# Design review: a minibinder for a BFD-like [2Fe-2S]-binding protein

The target is a BFD-like [2Fe-2S]-binding domain-containing protein from Planctomycetota.

Target sequence: MDDDDNLCLCFHVSKRKVIQYIRVNKPTVASQLSECYGAGTGCGWCRPFLKRLMDQAEPESVELPDPQNYASDRAVYREQKREAENR

Starting binder sequence: NNNPFAYYLGRGPAMQDYAVEAFEDGTNNFEEWYKELKAQGMSEIDRKDLIRHVRRQISDIDIALQKIKSSRKRRKLRSLRRRLKRLLKKILQ

Co-folded model of the target and the binder:
């Protein structure tokens, strides 16, 4: 995942924007990343990856999936969550 | 701010299906998010953030109910709103 790739696909929030928010605002809990254009408040897929960025001293070093795999895995996650709630 | 409801409002019935899906996603997300935070120890910052998000989504559903005529979509939206109101009560305790 490059810096210009979207980490929050619900609100089109890029990896770069999240890292910049962390550097400038120095949040203490991952839920505060929702101040970055609503990141994490949509489908919830990106919340574990937002936490990985928060937990690292150097967020740029965090391994994140390539955009194709990220988007396809999100689609599976959303469908699985809907099926679980409809049962 | 890319609010899914605001994006879909003026775009017609097919896009209303996407709005309802987005509300379902958010409801599922906030319920799971609450369970995770409760398990790890919910800080006051986490509590305030989640309250704000849940309240905003309830308000957005009420706006959607003013615009959406489909009985099926309205029943789904009212169901999601009930789940969010129950979640809000849990968070406020």
């Amino acid at each position: 995942m490059d810096d210009d790739d979207n980490l929050c696909l619900c609100f089109h929030v890029s990896k770069r924007k999240v890292i910049q928010y962390i550097r400038v605002n120095k949040p203490t809990v991952a839920s505060q990343l929702s101040e970055c254009y609503g990141a994490g408040t949509g489908c919830g897929w990106c919340r574990p990856f937002l936490k990985r960025l928060m937990d690292q001293a150097e967020p740029e070093s965090v391994e994140l999936p390539d955009p194709q795999n990220y988007a396809s895995d999100r689609a599976v996650y959303r469908e699985q969550k809907r099926e679980a709630e409809n049962r | 701010n890319n609010n899914p409801f605001a994006y879909y409002l003026g775009r017609g019935p097919a896009m209303q299906d996407y709005a309802v899906e987005a509300f379902e996603d958010g409801t599922n997300n906030f319920e799971e998010w609450y369970k995770e935070l409760k398990a790890q120890g919910m800080s006051e910052i986490d509590r305030k953030d989640l309250i704000r998000h849940v309240r905003r989504q309830i308000s957005d559903i009420d706006i959607a109910l003013q615009k959406i005529k489909s009985s099926r979509k309205r029943r789904k939206l009212r169901s999601l709103r009930r789940r969010l109101k129950r979640l809000l009560k849990k968070i406020l305790q």

All structures and changes in binding described here are computed predictions, not measurements.

## The interface edges and the face of helix 3

The first candidate, N2Y/E32Q, ranks far below the starting design, which is the initial template. In the template, binder Asn2 only grazes target Phe11, while binder Glu32 forms a salt bridge with target Lys81. The candidate has no reliable bound model. Losing the charge pair is a plausible cause, but neither mutation is tested alone.

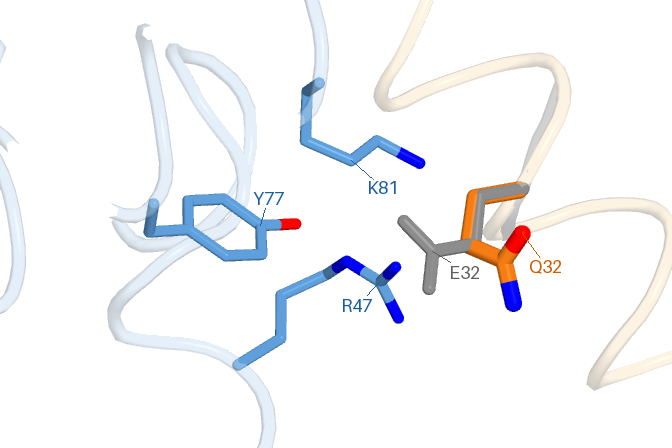
E32Q on the template's pose near target Arg47, Tyr77 and Lys81, with the old side chain gray, the new one orange and target residues blue. Each close-up shows one of several predicted models, with close polar atoms joined by dashes; the text counts only contacts that most of the models share.

E24N/H53Y also scores far lower and cannot be placed confidently on the target. Binder Glu24 only brushes target Arg82 and Asn86, whereas binder His53 hydrogen-bonds to target Ser34 and rests against Thr41. Tyrosine may be too large there, though either mutation could be responsible.

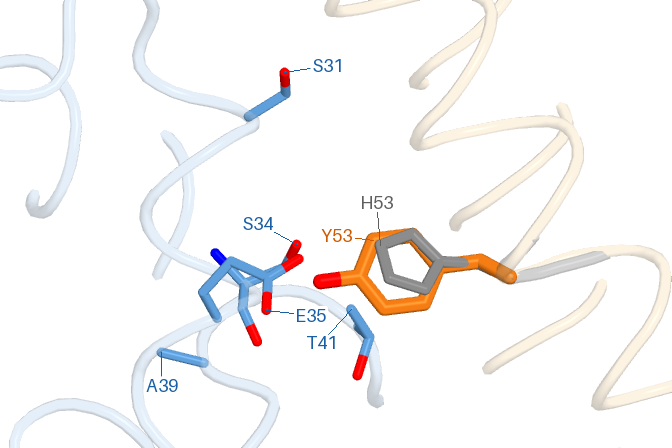
H53Y on the template's pose, beside target Ser34, Glu35 and Thr41.

With D49V/H53Q, predicted affinity increases, and this candidate becomes the template. Binder Asp49 hydrogen-bonds to target Ser31 but sits near the like charge of target Glu35. Valine gives up that bond, removes the charge and packs against target Ser31 and Gln32. Binder Gln53 keeps histidine's contacts with target Ser34 and Thr41 and adds a hydrogen bond to Glu35. Both changes plausibly suit this acidic spot, and their contributions cannot be separated.

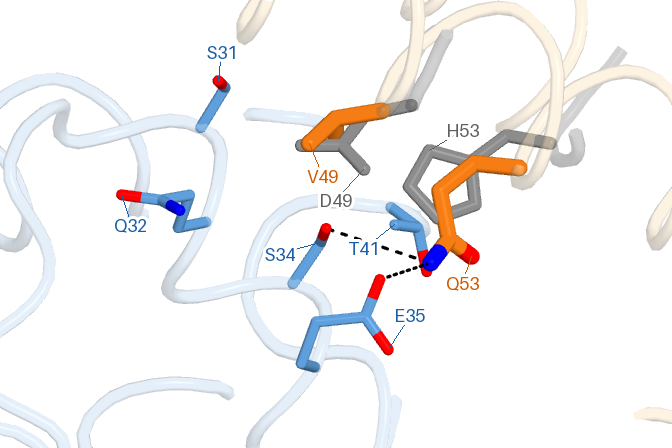
D49V/H53Q with target Ser31, Gln32, Ser34, Glu35 and Thr41.

N2V leaves the ranking about the same and is not kept. In the current template, Asn2 in the binder's N-terminal loop lies against target Phe11. Valine makes no lasting contact, while binder Asn1 picks up target Tyr37, suggesting that this end can trade contacts at little cost.

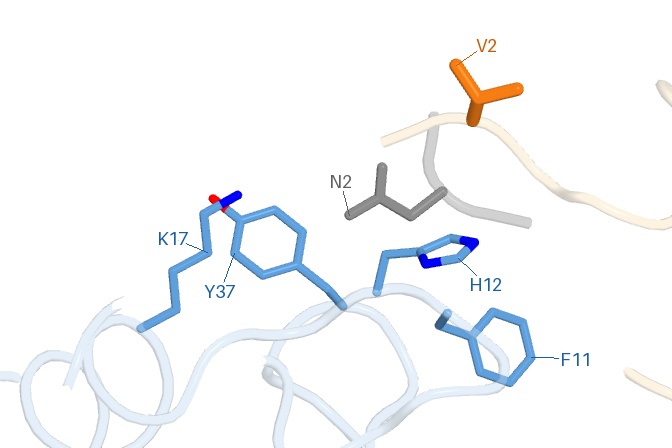
N2V near target Phe11, His12 and Tyr37.

## Helices 2 and 3 around the target's glycine-rich loop

D25Y/N29L is strongly disfavored by the calculation, yielding no dependable complex. Binder Asp25 touches target Cys43 and pairs with target Arg78 and Arg82. Binder Asn29 lies along the target's Gly42, Cys43 and Gly44, hydrogen-bonding to the backbone of Gly40 and Gly42 and to Arg47. Tyrosine lacks the charge and leucine the polar amide, so both networks probably suffer.

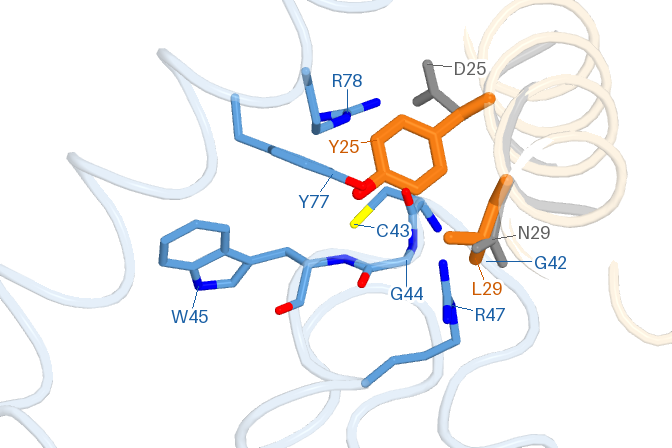
D25Y/N29L on the template's pose, with target Gly42, Cys43, Arg47 and Arg78.

W33V sharply decreases predicted affinity. Trp33, on binder helix 2, packs against target Ser31, Thr41 and Arg47, and with valine no convincing bound arrangement emerges. A short, branched side chain probably cannot span the surface that the broad indole ring covers.

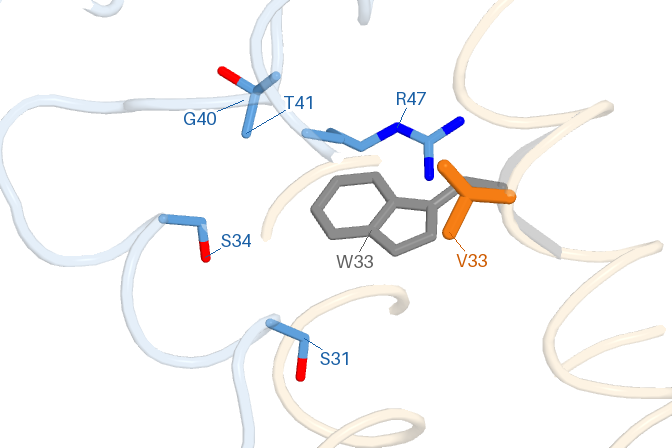
W33V on the template's pose, facing target Ser31, Thr41 and Arg47.

W33I/I45A ranks far lower too, with no trustworthy placement. Besides removing the tryptophan, it shortens binder Ile45, which sits against target Val29 and Gln32. Given the W33V result, losing the ring could be enough, so the importance of Ile45 remains open.

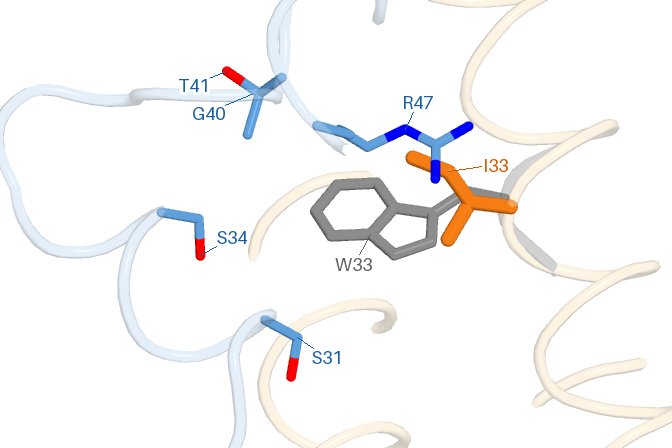
W33I on the template's pose, among target Ser31, Gly40, Thr41 and Arg47.

F30V/E36I is expected to hurt binding greatly. In the template, binder Phe30 covers target Thr41 and binder Glu36 forms a salt bridge with target Arg47. The candidate's binding mode is uncertain, but it lacks both the ring and the charge behind those contacts.

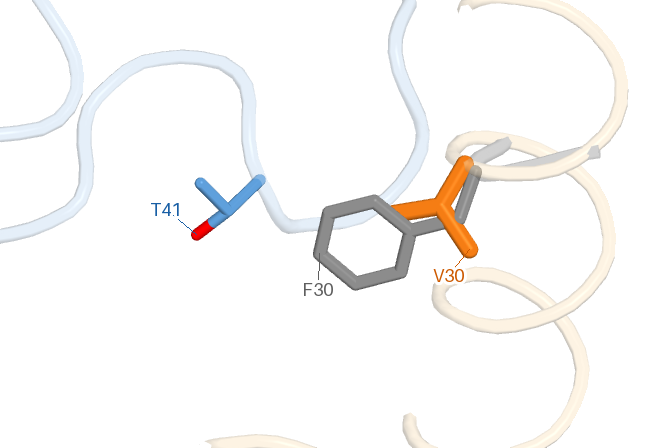
F30V on the template's pose, next to target Thr41.

F30S scores below the template. Serine loses the contact with target Thr41, and binder Gln53 loses its hydrogen bonds to target Ser34 and Glu35, although binder Trp33 gains a contact with target Gly40. The phenyl ring may therefore also help position neighboring helix 3.

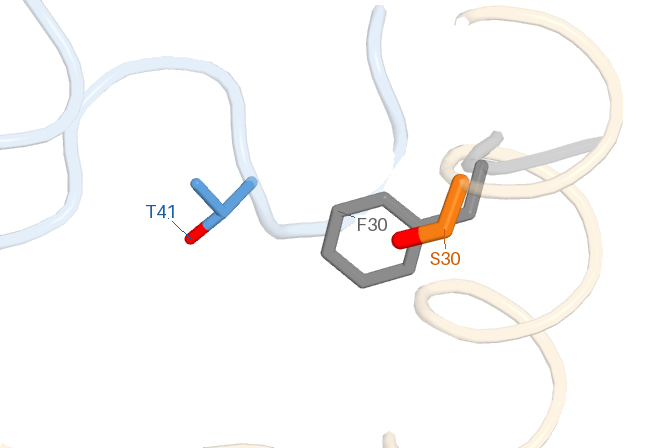
F30S beside target Thr41.

For N29D, predicted affinity decreases steeply, and no reliable complex is found. Aspartate is nearly the shape of asparagine, but it is charged and has no side-chain hydrogen-bond donor. The likely inference is that the backbone at target Gly40 and Gly42 needs that donor, and nearby target Arg47 does not make an acid acceptable.

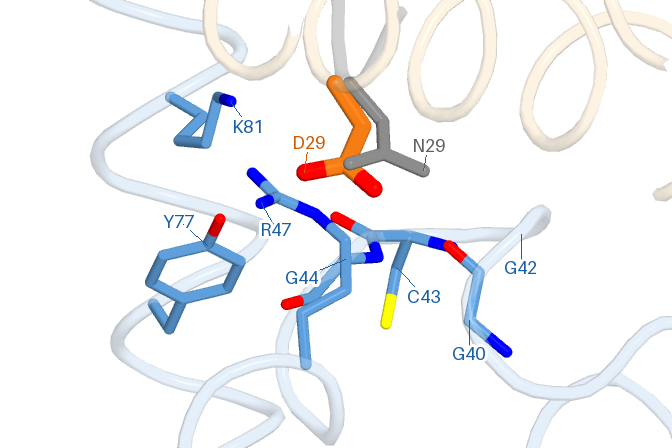
N29D on the template's pose, with target Gly40, Gly42, Cys43 and Arg47.

G26N/W33A falls far below the template and has no well-defined bound position. Binder Gly26 lightly touches target Thr41 and Gly42, where an added side chain might crowd the loop. However, alanine removes the Trp33 ring, which could explain the result by itself.

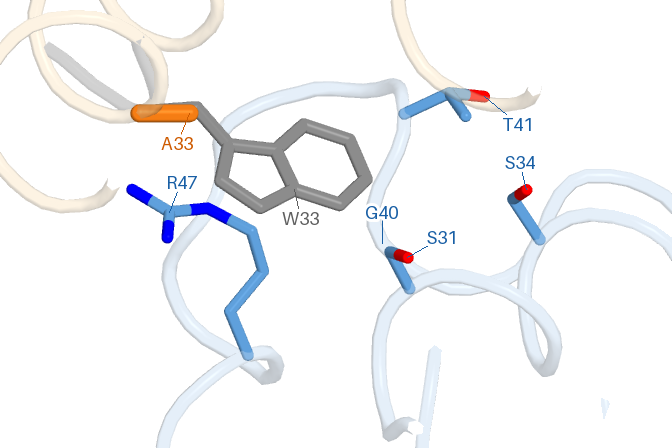
W33A on the template's pose, opposite target Ser31, Thr41 and Arg47.

D46Y/V49Q is heavily disfavored, leaving the modelled complex uncertain. On helix 3, binder Asp46 hydrogen-bonds to target Ser31, and binder Val49 sits against target Ser31 and Gln32. Two larger side chains may not fit where these helices meet, though neither is isolated.

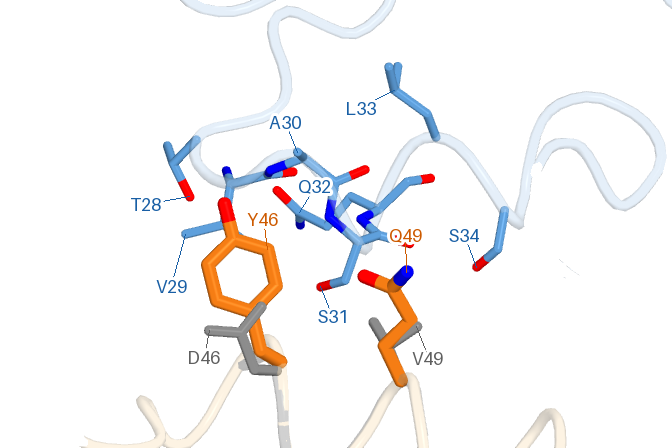
D46Y/V49Q on the template's pose, near target Val29, Ser31 and Gln32.

F30V, now alone, ranks lower than the template. As with serine, contact with target Thr41 disappears, along with the hydrogen bonds from binder Gln53 to target Ser34 and Glu35. Hydrophobicity without the ring's reach seems insufficient. The drop is milder than for F30V/E36I, which suggests that replacing binder Glu36 carries its own cost.

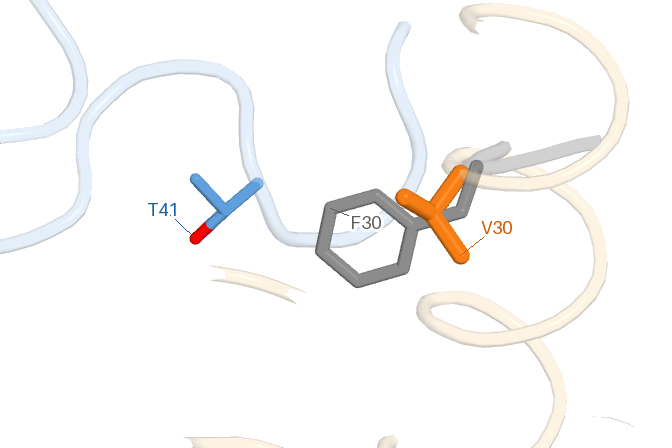
F30V with target Thr41.

D25E/D46E scores about level with the template and is not carried forward. Binder Glu25 keeps target Cys43 and Arg78 but loses Arg82, as does binder Glu21. Binder Glu46 touches target Val29 instead of hydrogen-bonding to Ser31. The longer acids appear tolerated together, although opposing effects could cancel.

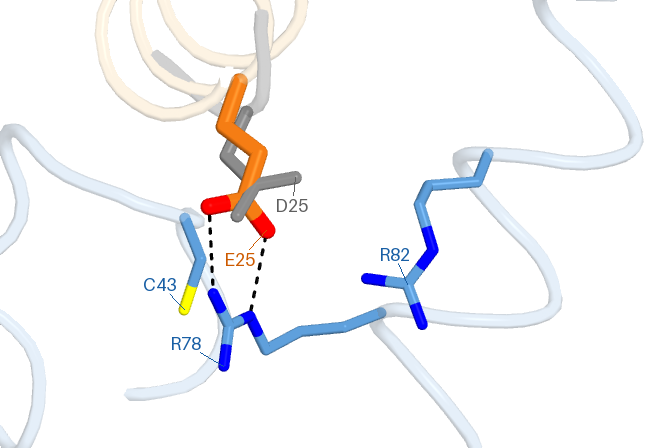
D25E with target Cys43, Arg78 and Arg82.

N29K/Q53L brings a large decrease in predicted affinity, with no credible bound model. Lysine is probably too long to reproduce the bonds from binder Asn29 to the target loop, and it brings positive charge near target Arg47. Leucine cannot make the hydrogen bonds of binder Gln53 to target Ser34 and Glu35. Either loss could matter.

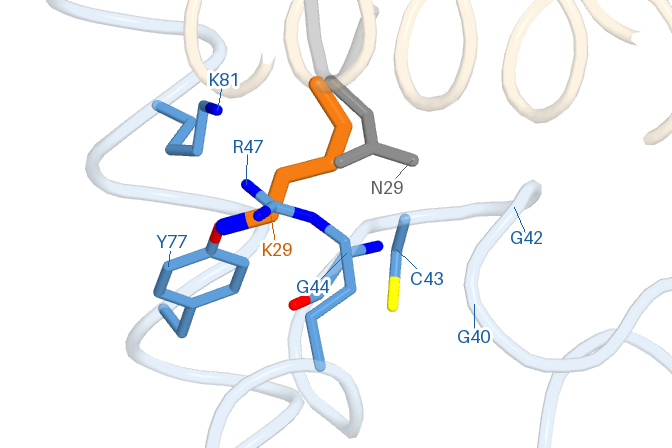
N29K on the template's pose, near target Gly40, Gly42, Arg47 and Lys81.

G26Q/N29D ranks far lower and again cannot be positioned reliably. Glutamine adds bulk where binder Gly26 skims target Thr41 and Gly42. Since N29D alone is already strongly disfavored, this candidate says little about position 26.

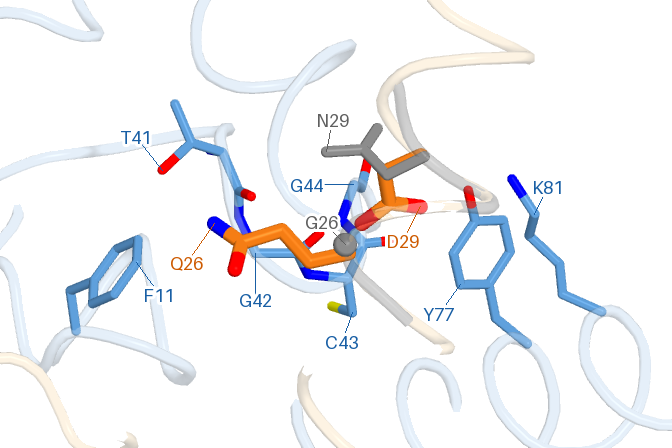
G26Q/N29D on the template's pose, along target Thr41, Gly42, Cys43 and Gly44.

## The surfaces around target Thr41 and Phe11

Q57R is favored by the calculation and becomes the template. Gln57, on binder helix 3, hardly reaches target Thr41, whereas arginine hydrogen-bonds to both its backbone and its side chain. The longer reach and multiple donors of arginine probably suit these oxygen atoms. Elsewhere, binder Glu21 gains a salt bridge with target Arg78.

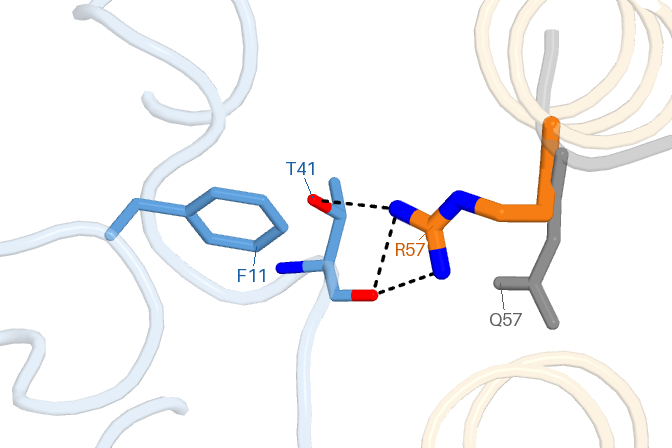
Q57R with target Phe11 and Thr41.

A22I/D25E scores above that template and replaces it. Binder Ala22 has no stable contact, while isoleucine packs against target Cys10 and Phe11. Binder Glu25 keeps target Cys43 and both arginine salt bridges, and now also lies along target Arg78. Binder Tyr8 gains hydrogen bonds to target His12 and the Cys10 backbone, and binder Tyr18 gains one to target Arg74. In exchange, binder Glu21 loses target Arg82, and binder Asn29 no longer packs against target Gly42. The new hydrophobic contact is a plausible source of the gain, but neither mutation is tested alone.

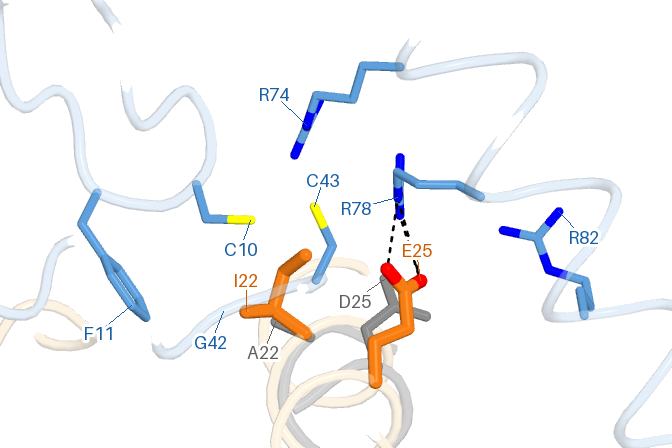
A22I/D25E with target Cys10, Phe11, Cys43, Arg78 and Arg82.

P4H/Y18E makes no appreciable difference to predicted affinity, so the template stays. Binder His4 keeps proline's contact with target Phe11 and adds Tyr37. Binder Glu18 trades tyrosine's hydrogen bond to target Arg74 for a salt bridge with Arg78. Binder Glu21 regains target Arg82, and at target His12, packing by binder Tyr7 replaces the Tyr8 hydrogen bond. The added contacts do not explain the flat result.

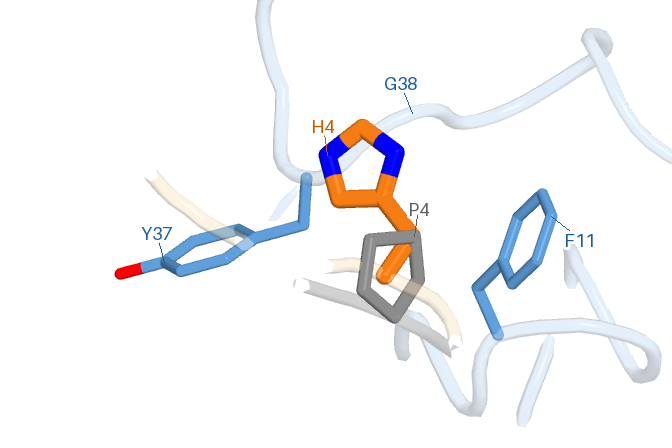
P4H near target Phe11, Tyr37 and Gly38.

## The whole interface

The best design overall carries A22I/D25E/D49V/H53Q/Q57R. It ranks far above the start, and its interface is predicted with confidence.

Final binder sequence: NNNPFAYYLGRGPAMQDYAVEIFEEGTNNFEEWYKELKAQGMSEIDRKVLIRQVRRRISDIDIALQKIKSSRKRRKLRSLRRRLKRLLKKILQ

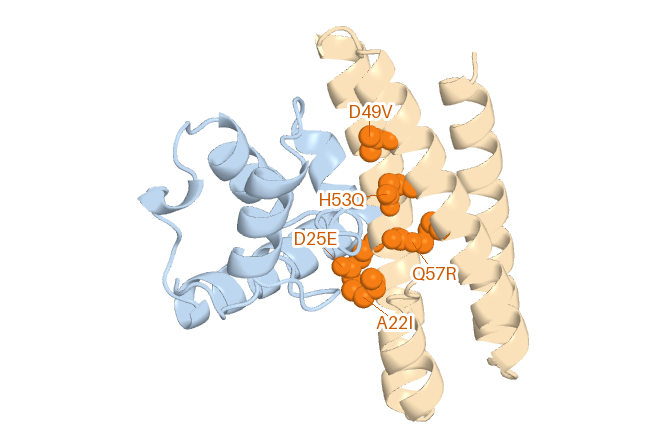
The final complex, with the target pale blue, the binder pale orange and side chains that differ from the start as orange spheres.

The predictions favor a binder built around the target loop from Gly40 to Gly44. Single mutations give the clearest evidence: binder Asn29 supplies a neutral amide for the loop backbone, Trp33 and Phe30 supply large aromatic surfaces, and Arg57 supplies a long hydrogen-bond donor for target Thr41.

Paired mutations support the remaining preferences less directly. On binder helix 3, the calculation favors a compact, uncharged Val49 together with a polar Gln53 near target Ser31 and Glu35. On helix 2, it favors a hydrophobic Ile22 against target Cys10 and Phe11, with acids at binder positions 25, 32 and 36 facing the target's arginines and lysine. Binder positions 2, 4 and 18 appear more permissive, and position 46 seems to accept either acid.

The predictions argue against shrinking binder Phe30 or Trp33 and against replacing Asn29, even with the similarly shaped aspartate. More tentatively, they disfavor neutralizing those three helix 2 acids, placing tyrosine or leucine at binder position 53, and adding bulk at positions 46 and 49 together.